Client: An asparagine on a target loop sits against the CDR3 of my nanobody. The target is a copper-binding protein from Pelistega europaea: MKTALLVATASLSAVVYAQQQTTIKGEVRRIDLDKGKIAIKQDAVSDFKLPAMTLMYEVNKGLLNGVKAGDKVKFTATQQNNRYIINEIKVDN

The starting nanobody is: DVQLQESGGGLVQAGGSLRLSCAASGSTSEIQIMGWWRQAPGKEREFVARIVNGKDTYLADSVKGRFTISIDSAENTLALQMNRLKPEDTAVYYCFAFYDDSYWGQGTQVTVSS

Predicted structure:
């Protein structure tokens, strides 16, 4: 059963995740592996109430294998207390 | 490094107004997002308003129509005009900025008495 949201109900902070997680397409502009940061040029993201911009995301280094500057990517991200966190990312092609 | 300093908090009667300011200093040229969060006693910090690229503004539903966010480009100063204040607006108000990391001020107390 895809009621995977049962995991998202693990805490009341899950309310924030469920309301602010979204799927985005963009182009990788810069990667900072040491800090686990990636800058992605993206169109407006209504779920985050952001215009089109290049936004710096936090990302687990393990998700970045094969991802480089210039790549077009599709990813899921969460907005949490003015933090923008990538949950999954892959090169779009 | 970015340093943020809030000012303009204080005690005000319900129905009144306050204007908060946030001065940014340090490496500020790259900042794209600035705004305000607040934290009432015993509650989690909540979003109030943000401005993106000095232009696009977003407000929380609870303050829409009463609060206005703006930036003074001449002074690199973020402002929050708070009108028609209610006791429920009582909180510590935090300025924030974002570019490569999140930067927060120390907060300024706003107290709205009935």
């Amino acid at each position: 059963m895809k009621t995977a949201l049962l995991v998202a109900t693990a805490s009341l902070s899950a309310v924030v995740y469920a309301q602010q997680q979204t799927t985005i397409k963009g182009e990788v502009r810069r990667i900072d592996l040491d800090k686990g940061k990636i800058a992605i040029k993206q169109d407006a993201v209504s779920d985050f109430k952001l215009p089109a911009m290049t936004l710096m995301y936090e990302v687990n280094k393990g998700l970045l294998n094969g991802v480089k500057a210039g790549d077009k990517v599709k990813f899921t991200a969460t907005q949490q207390n003015n933090r923008y966190i990538i949950n999954e990312i892959k090169v779009d092609n | 490094d970015v340093q943020l300093q809030e000012s303009g908090g204080g005690l005000v009667q319900a129905g009144g107004s306050l204007r908060l300011s946030c001065a940014a200093s340090g490496s500020t040229s790259e900042i794209q997002i600035m705004g305000w969060w607040r934290q009432a006693p015993g509650k989690e910090r909540e979003f109030v308003a943000r401005i993106v690229n000095g232009k696009d503004t977003y407000l929380a539903d609870s303050v829409k129509g009463r609060f206005t966010i703006s930036i003074d480009s001449a002074e690199n100063t973020l402002a929050l005009q708070m009108n028609r204040l209610k006791p429920e607006d009582t909180a510590v108000y935090y300025c924030f900025a974002f570019y490569d990391d999140s930067y927060w001020g120390q907060g300024t107390q706003v107290t709205v008495s009935s």

Consultant: That is target N82, numbering each chain sequentially rather than by an antibody scheme. The site also includes the target's F48–P51 stretch and the strand carrying M53–M56. Every structure and binding verdict here is computed, not measured.

Client: Would V52T/Y58R/F98R/S102Y disrupt binding?

Consultant: Yes, severely, in the prediction. No reliable complex emerges. Binder V52 and Y58 originally rest against target P51, and F98 against target L55, M56 and Y84. Polar replacements may suit these greasy surfaces poorly, but the substitutions cannot be judged separately.

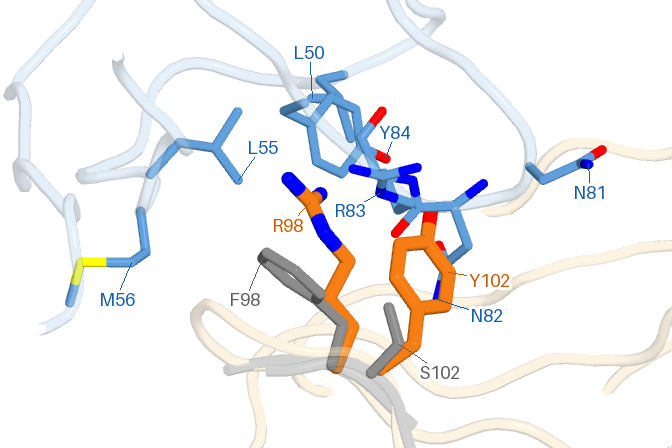
F98R/S102Y, overlaid on the earlier pose near target L55, N82 and Y84, with old side chains gray, new ones orange and target residues blue. In every panel, a dashed line is a polar contact in that particular model; the description keeps to bonds found in a majority of the models.

Client: Is Q32Y/D56Y/F96I/Y99G predicted to improve on the start?

Consultant: Yes, greatly, and it becomes the baseline. In CDR1, Y32 keeps glutamine's contact with target M53 but hydrogen-bonds to the target backbone at M56 instead of T54. Y56 covers target P51, plausibly a better match for proline than aspartate is. I96 still meets target N82, and binder A97 gains a backbone hydrogen bond there. Position 99 hardly participates. The credit is shared.

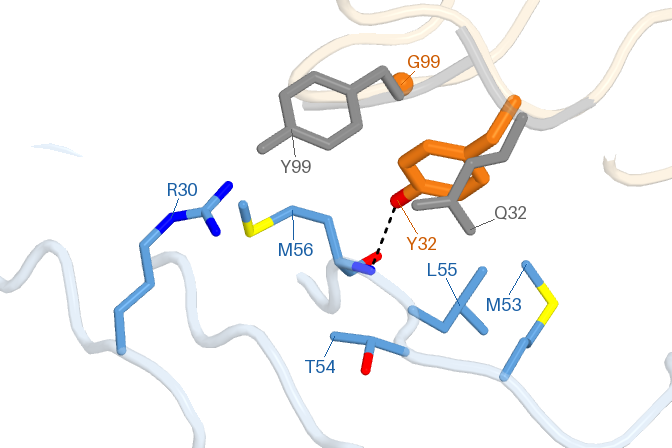
Q32Y/Y99G beside target M53, T54 and M56.

Client: How should S102Y/Y103L rank against the baseline?

Consultant: Far below it, with no trustworthy pose predicted. In CDR3, S102 hydrogen-bonds to target N82, while Y103 only grazes it. I suspect tyrosine is too bulky for the serine's place.

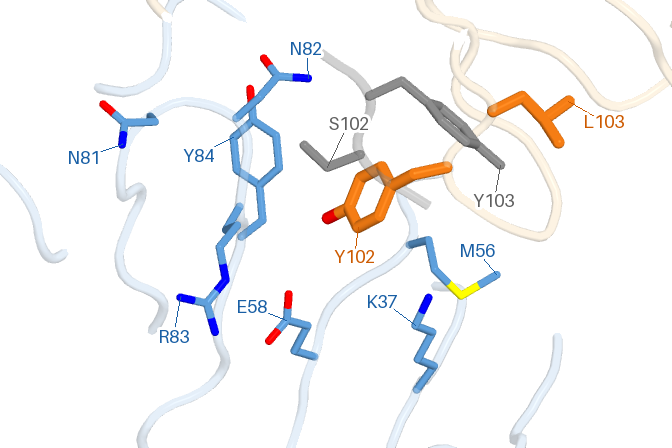
S102Y/Y103L near target N81, N82 and R83.

Client: Does I33M/F98Q improve complementarity?

Consultant: No, predicted binding worsens sharply. Binder residue 33 shifts from target M53 to L50 and Y84. Q98 hydrogen-bonds to target N82 but gives up the ring's packing against L55, M56 and Y84, and binder A97 and S102 lose backbone bonds with N82. A new polar bond apparently cannot repay that.

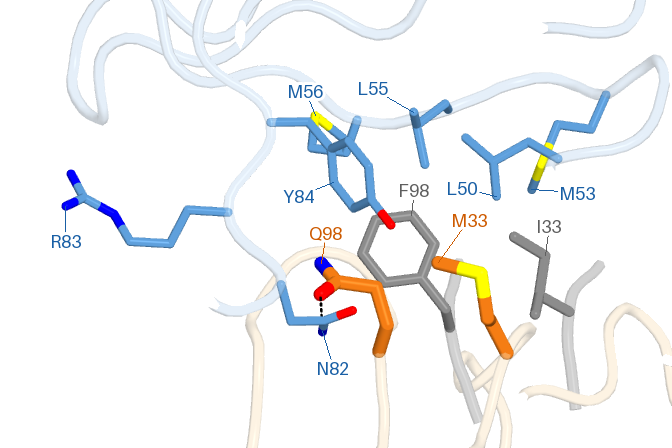
I33M/F98Q among target L50, M53, L55 and Y84.

Client: Does R50I/Y56D/L59Y/I96R bind less well than the baseline?

Consultant: Yes, far less well by prediction, and its placement is uncertain. Isoleucine cannot replace the hydrogen bond from R50 in CDR2 to the backbone of target F48, and the ring over target P51 is removed. Either could matter.

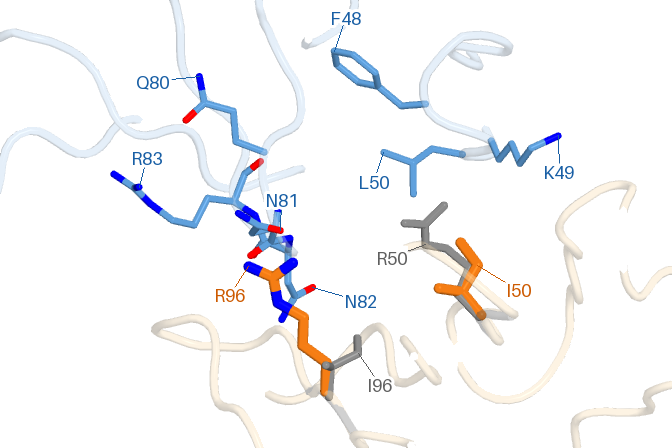
R50I/I96R, overlaid on the earlier pose near target F48 and N82.

Client: What happens to affinity with Y58D/F98A?

Consultant: Predicted affinity falls steeply, with no dependable pose. Both rings go, one from target K49–P51 and one from target L55, M56, N82 and Y84. Alanine is probably too short to fill the latter space.

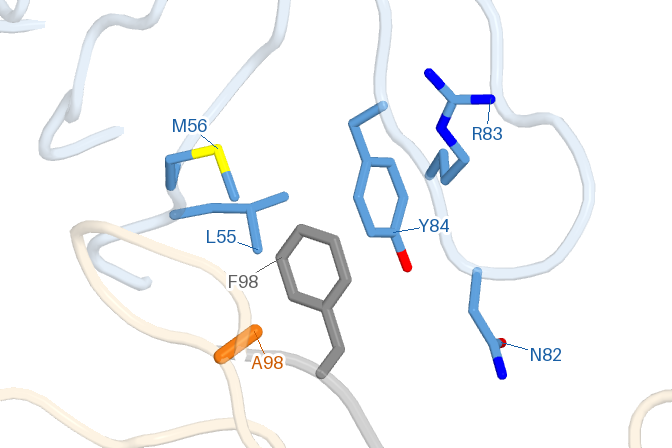
F98A facing target L55, M56 and Y84.

Client: Would Y56S/F98Q disrupt binding?

Consultant: Yes, the modelled loss is large. S56 no longer holds target P51, Q98 only brushes target M56, and binder A97 and S102 again lose backbone bonds with target N82. Small or polar groups seem poor stand-ins for these rings.

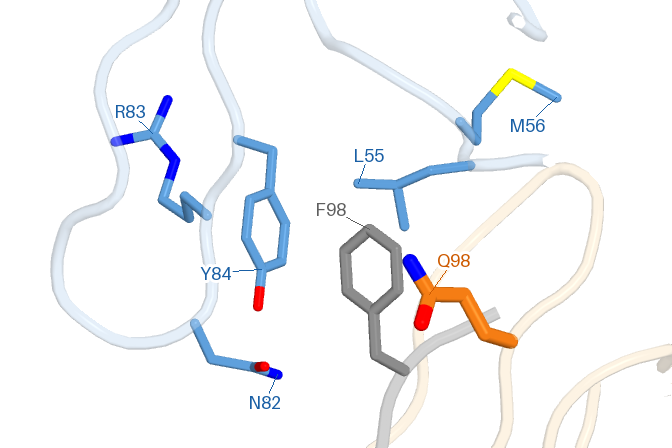
F98Q beside target L55, M56 and N82.

Client: Is Y58G/F98Y predicted to be an improvement?

Consultant: Yes, and it is the new baseline. Y98 keeps the packing against target L55, N82 and Y84 and adds a hydrogen bond to the M56 backbone, presumably through its hydroxyl. G58 surrenders most contact with target K49–P51, so that ring appears dispensable. Binder W37 also reaches target Q79 and Q80.

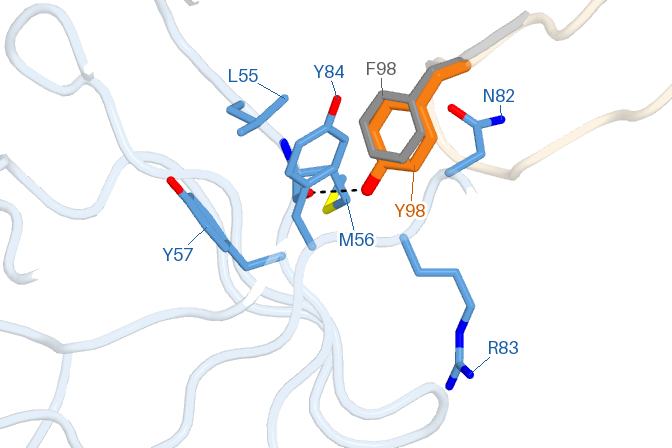
F98Y among target L55, M56, N82 and Y84.

Client: Where does I33M/Y56S/I96F/Y98Q rank?

Consultant: Far below the baseline, in a different predicted pose. M33 and S56 make no lasting contact. F96 moves from target N82 to M53 and L55, while Q98 bonds to the backbone of target T54 and leans on M56. These contacts apparently do not replace the old arrangement.

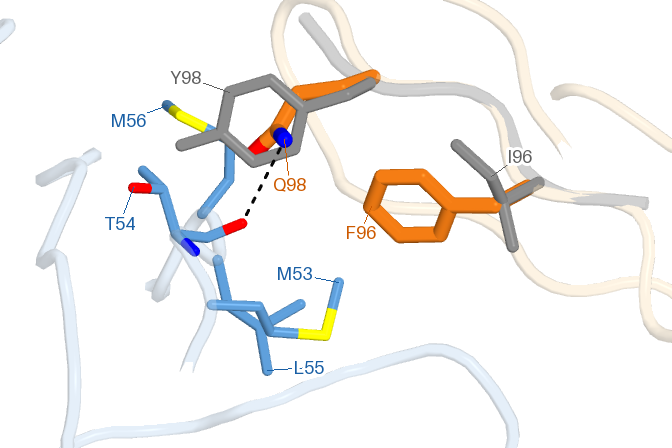
I96F/Y98Q near target M53–M56, with the old binder overlaid on the new pose.

Client: Does Y32N/L59I/Y98F/D101E improve the fit?

Consultant: No, predicted binding is much worse, without a credible complex. Both tyrosines that bond to the backbone of target M56 are removed, a plausible cause. The aspartate pairing with target K37 is also lengthened.

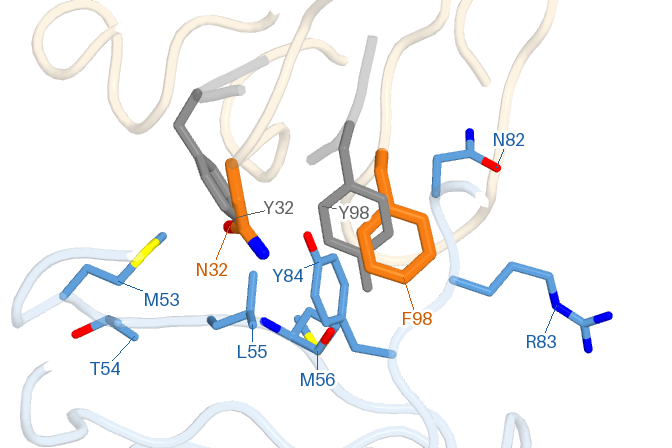
Y32N/Y98F around target M53, L55 and M56.

Client: Does V52T/G58L/G99R/S102E bind less well?

Consultant: Yes, much less well in the model, which finds no convincing pose. Threonine puts a hydroxyl where valine meets target P51 and M53, both glycines gain bulk, and the serine bonded to target N82 is replaced. No single cause stands out.

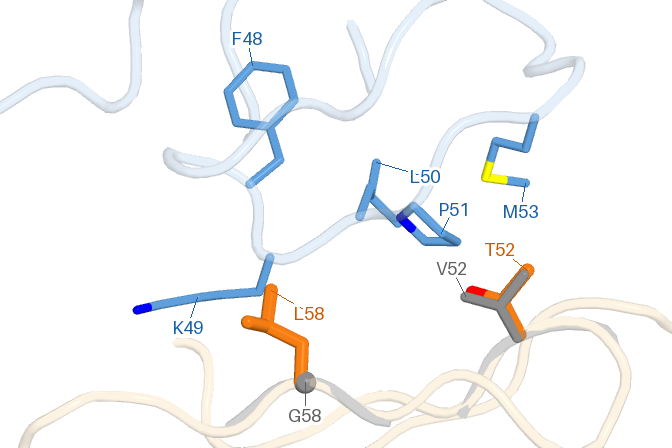
V52T/G58L, overlaid on the earlier pose near target K49, P51 and M53.

Client: What does Y56F/Y98L/G99H/S102Q do to affinity?

Consultant: Expected affinity drops heavily, and the pose is unresolved. Leucine cannot make Y98's hydrogen bond to target M56, and glutamine may be too long to mimic S102 at target N82.

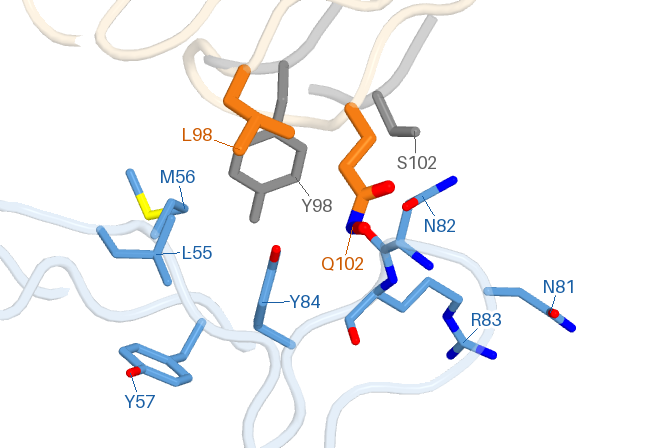
Y98L/S102Q near target M56, N82 and Y84.

Client: Would R50L/Y98G/G99P/S102P disrupt binding?

Consultant: Yes, drastically, with no firm complex predicted. The side chains bonding to target F48, Q79, M56 and N82 disappear, and the prolines may distort CDR3.

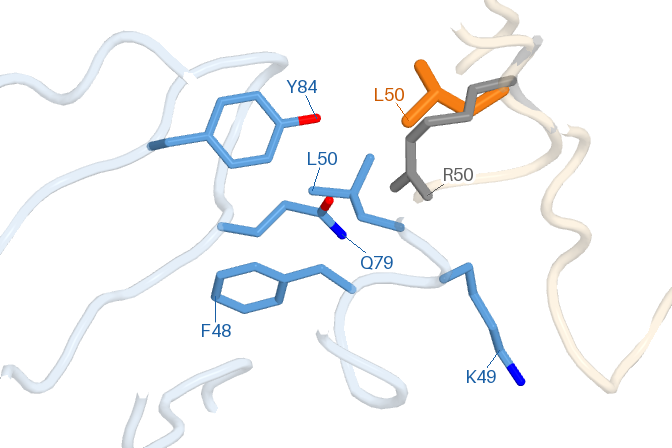
R50L, overlaid on the earlier pose near target F48, L50 and Q79.

Client: Is R50K/G58A predicted to improve on the baseline?

Consultant: Yes, so both substitutions carry forward. K50 keeps the bond to the backbone of target F48, adds one to that of K49, and exchanges Q79 for Y84 as a partner. A lysine amine plausibly suits these oxygen atoms. A58 rests against target K49, which glycine scarcely reaches. The gain comes despite lost contacts, including binder I33's with target M53.

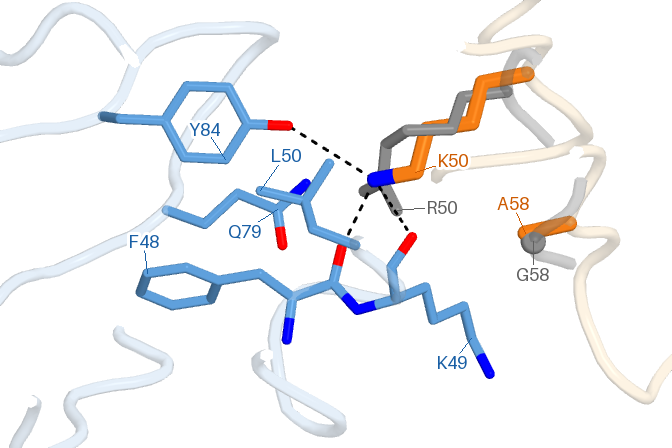
R50K/G58A beside target F48, K49 and Y84.

Client: How does I33M/Y56V/Y98Q/S102A rank?

Consultant: Far below the baseline, with no secure pose predicted. I33 is by now peripheral, so the likelier causes are losing the ring over target L50 and P51, the ring against L55 and Y84, and the hydroxyl at N82.

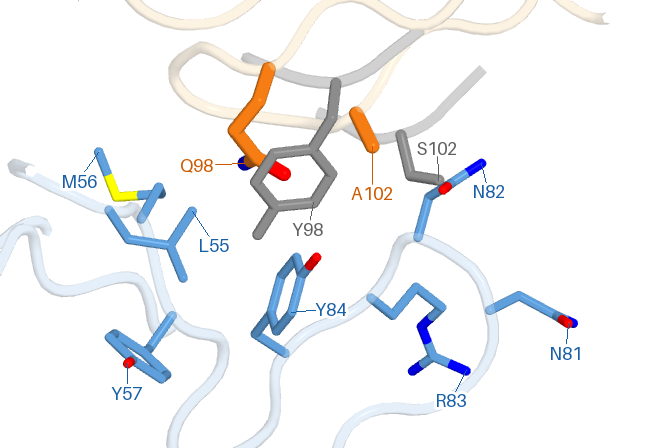
Y98Q/S102A near target L55, N82 and Y84.

Client: Does Y32L/I96L improve complementarity?

Consultant: No, predicted binding worsens. L32 still touches target M53 but loses the bond to the M56 backbone. L96 still meets target N82, yet binder A97, Y98 and S102 each lose a contact there. Hydrophobic contact alone seems insufficient, though either substitution could be responsible.

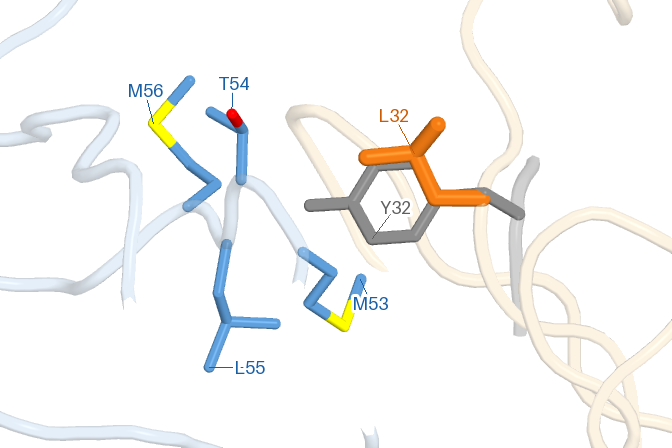
Y32L beside target M53 and M56.

Client: Does Y98K/G99D bind less well?

Consultant: No, about as well by prediction, and the baseline stays. K98 gives up target L55 and N82 but keeps the M56 backbone bond and the packing against Y84. A long chain ending in a hydrogen-bond donor can apparently stand in for tyrosine. D99, like glycine, only skims target M56.

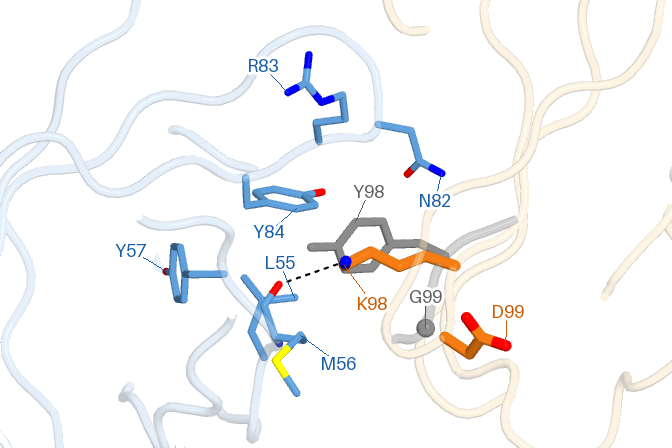
Y98K/G99D near target L55, M56 and Y84.

Client: Which design comes out best?

Consultant: The one from step 14, with Q32Y/R50K/D56Y/Y58A/F96I/F98Y/Y99G. It is predicted to bind far better than the start, through a confidently modelled interface: DVQLQESGGGLVQAGGSLRLSCAASGSTSEIYIMGWWRQAPGKEREFVAKIVNGKYTALADSVKGRFTISIDSAENTLALQMNRLKPEDTAVYYCIAYGDDSYWGQGTQVTVSS

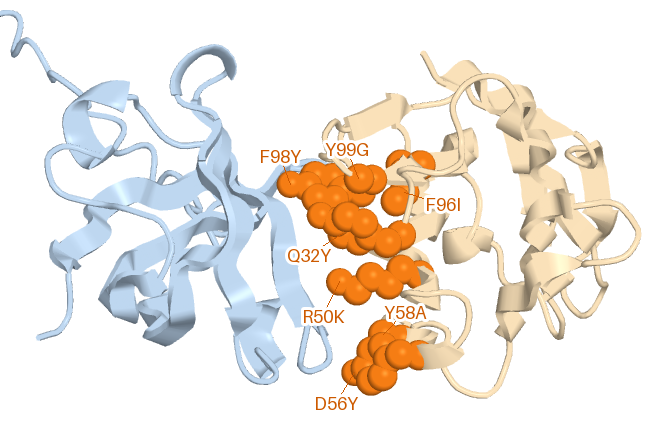
The whole final complex, target pale blue and binder pale orange, with side chains that differ from the start as orange spheres.

Client: What does this target want from a binder?

Consultant: The predictions favor side chains that both pack and hydrogen-bond to the target's backbone. At target M56, that means tyrosine at binder position 32 and tyrosine, or possibly lysine, at 98, which also lies against target Y84. At target F48 and K49, it means lysine at 50, with a small residue at 58. Binder V52 and Y56 provide a nonpolar cover for target P51. Binder I96, A97, S102 and W104 surround target N82, while D100 and D101 form salt bridges with target R30 and K37.

The predictions argue against glutamine or tiny residues at 98, nonpolar residues at 50, and replacing Y32, V52, Y56 or S102. Because substitutions always come in groups, these cautions are inferences rather than isolated effects.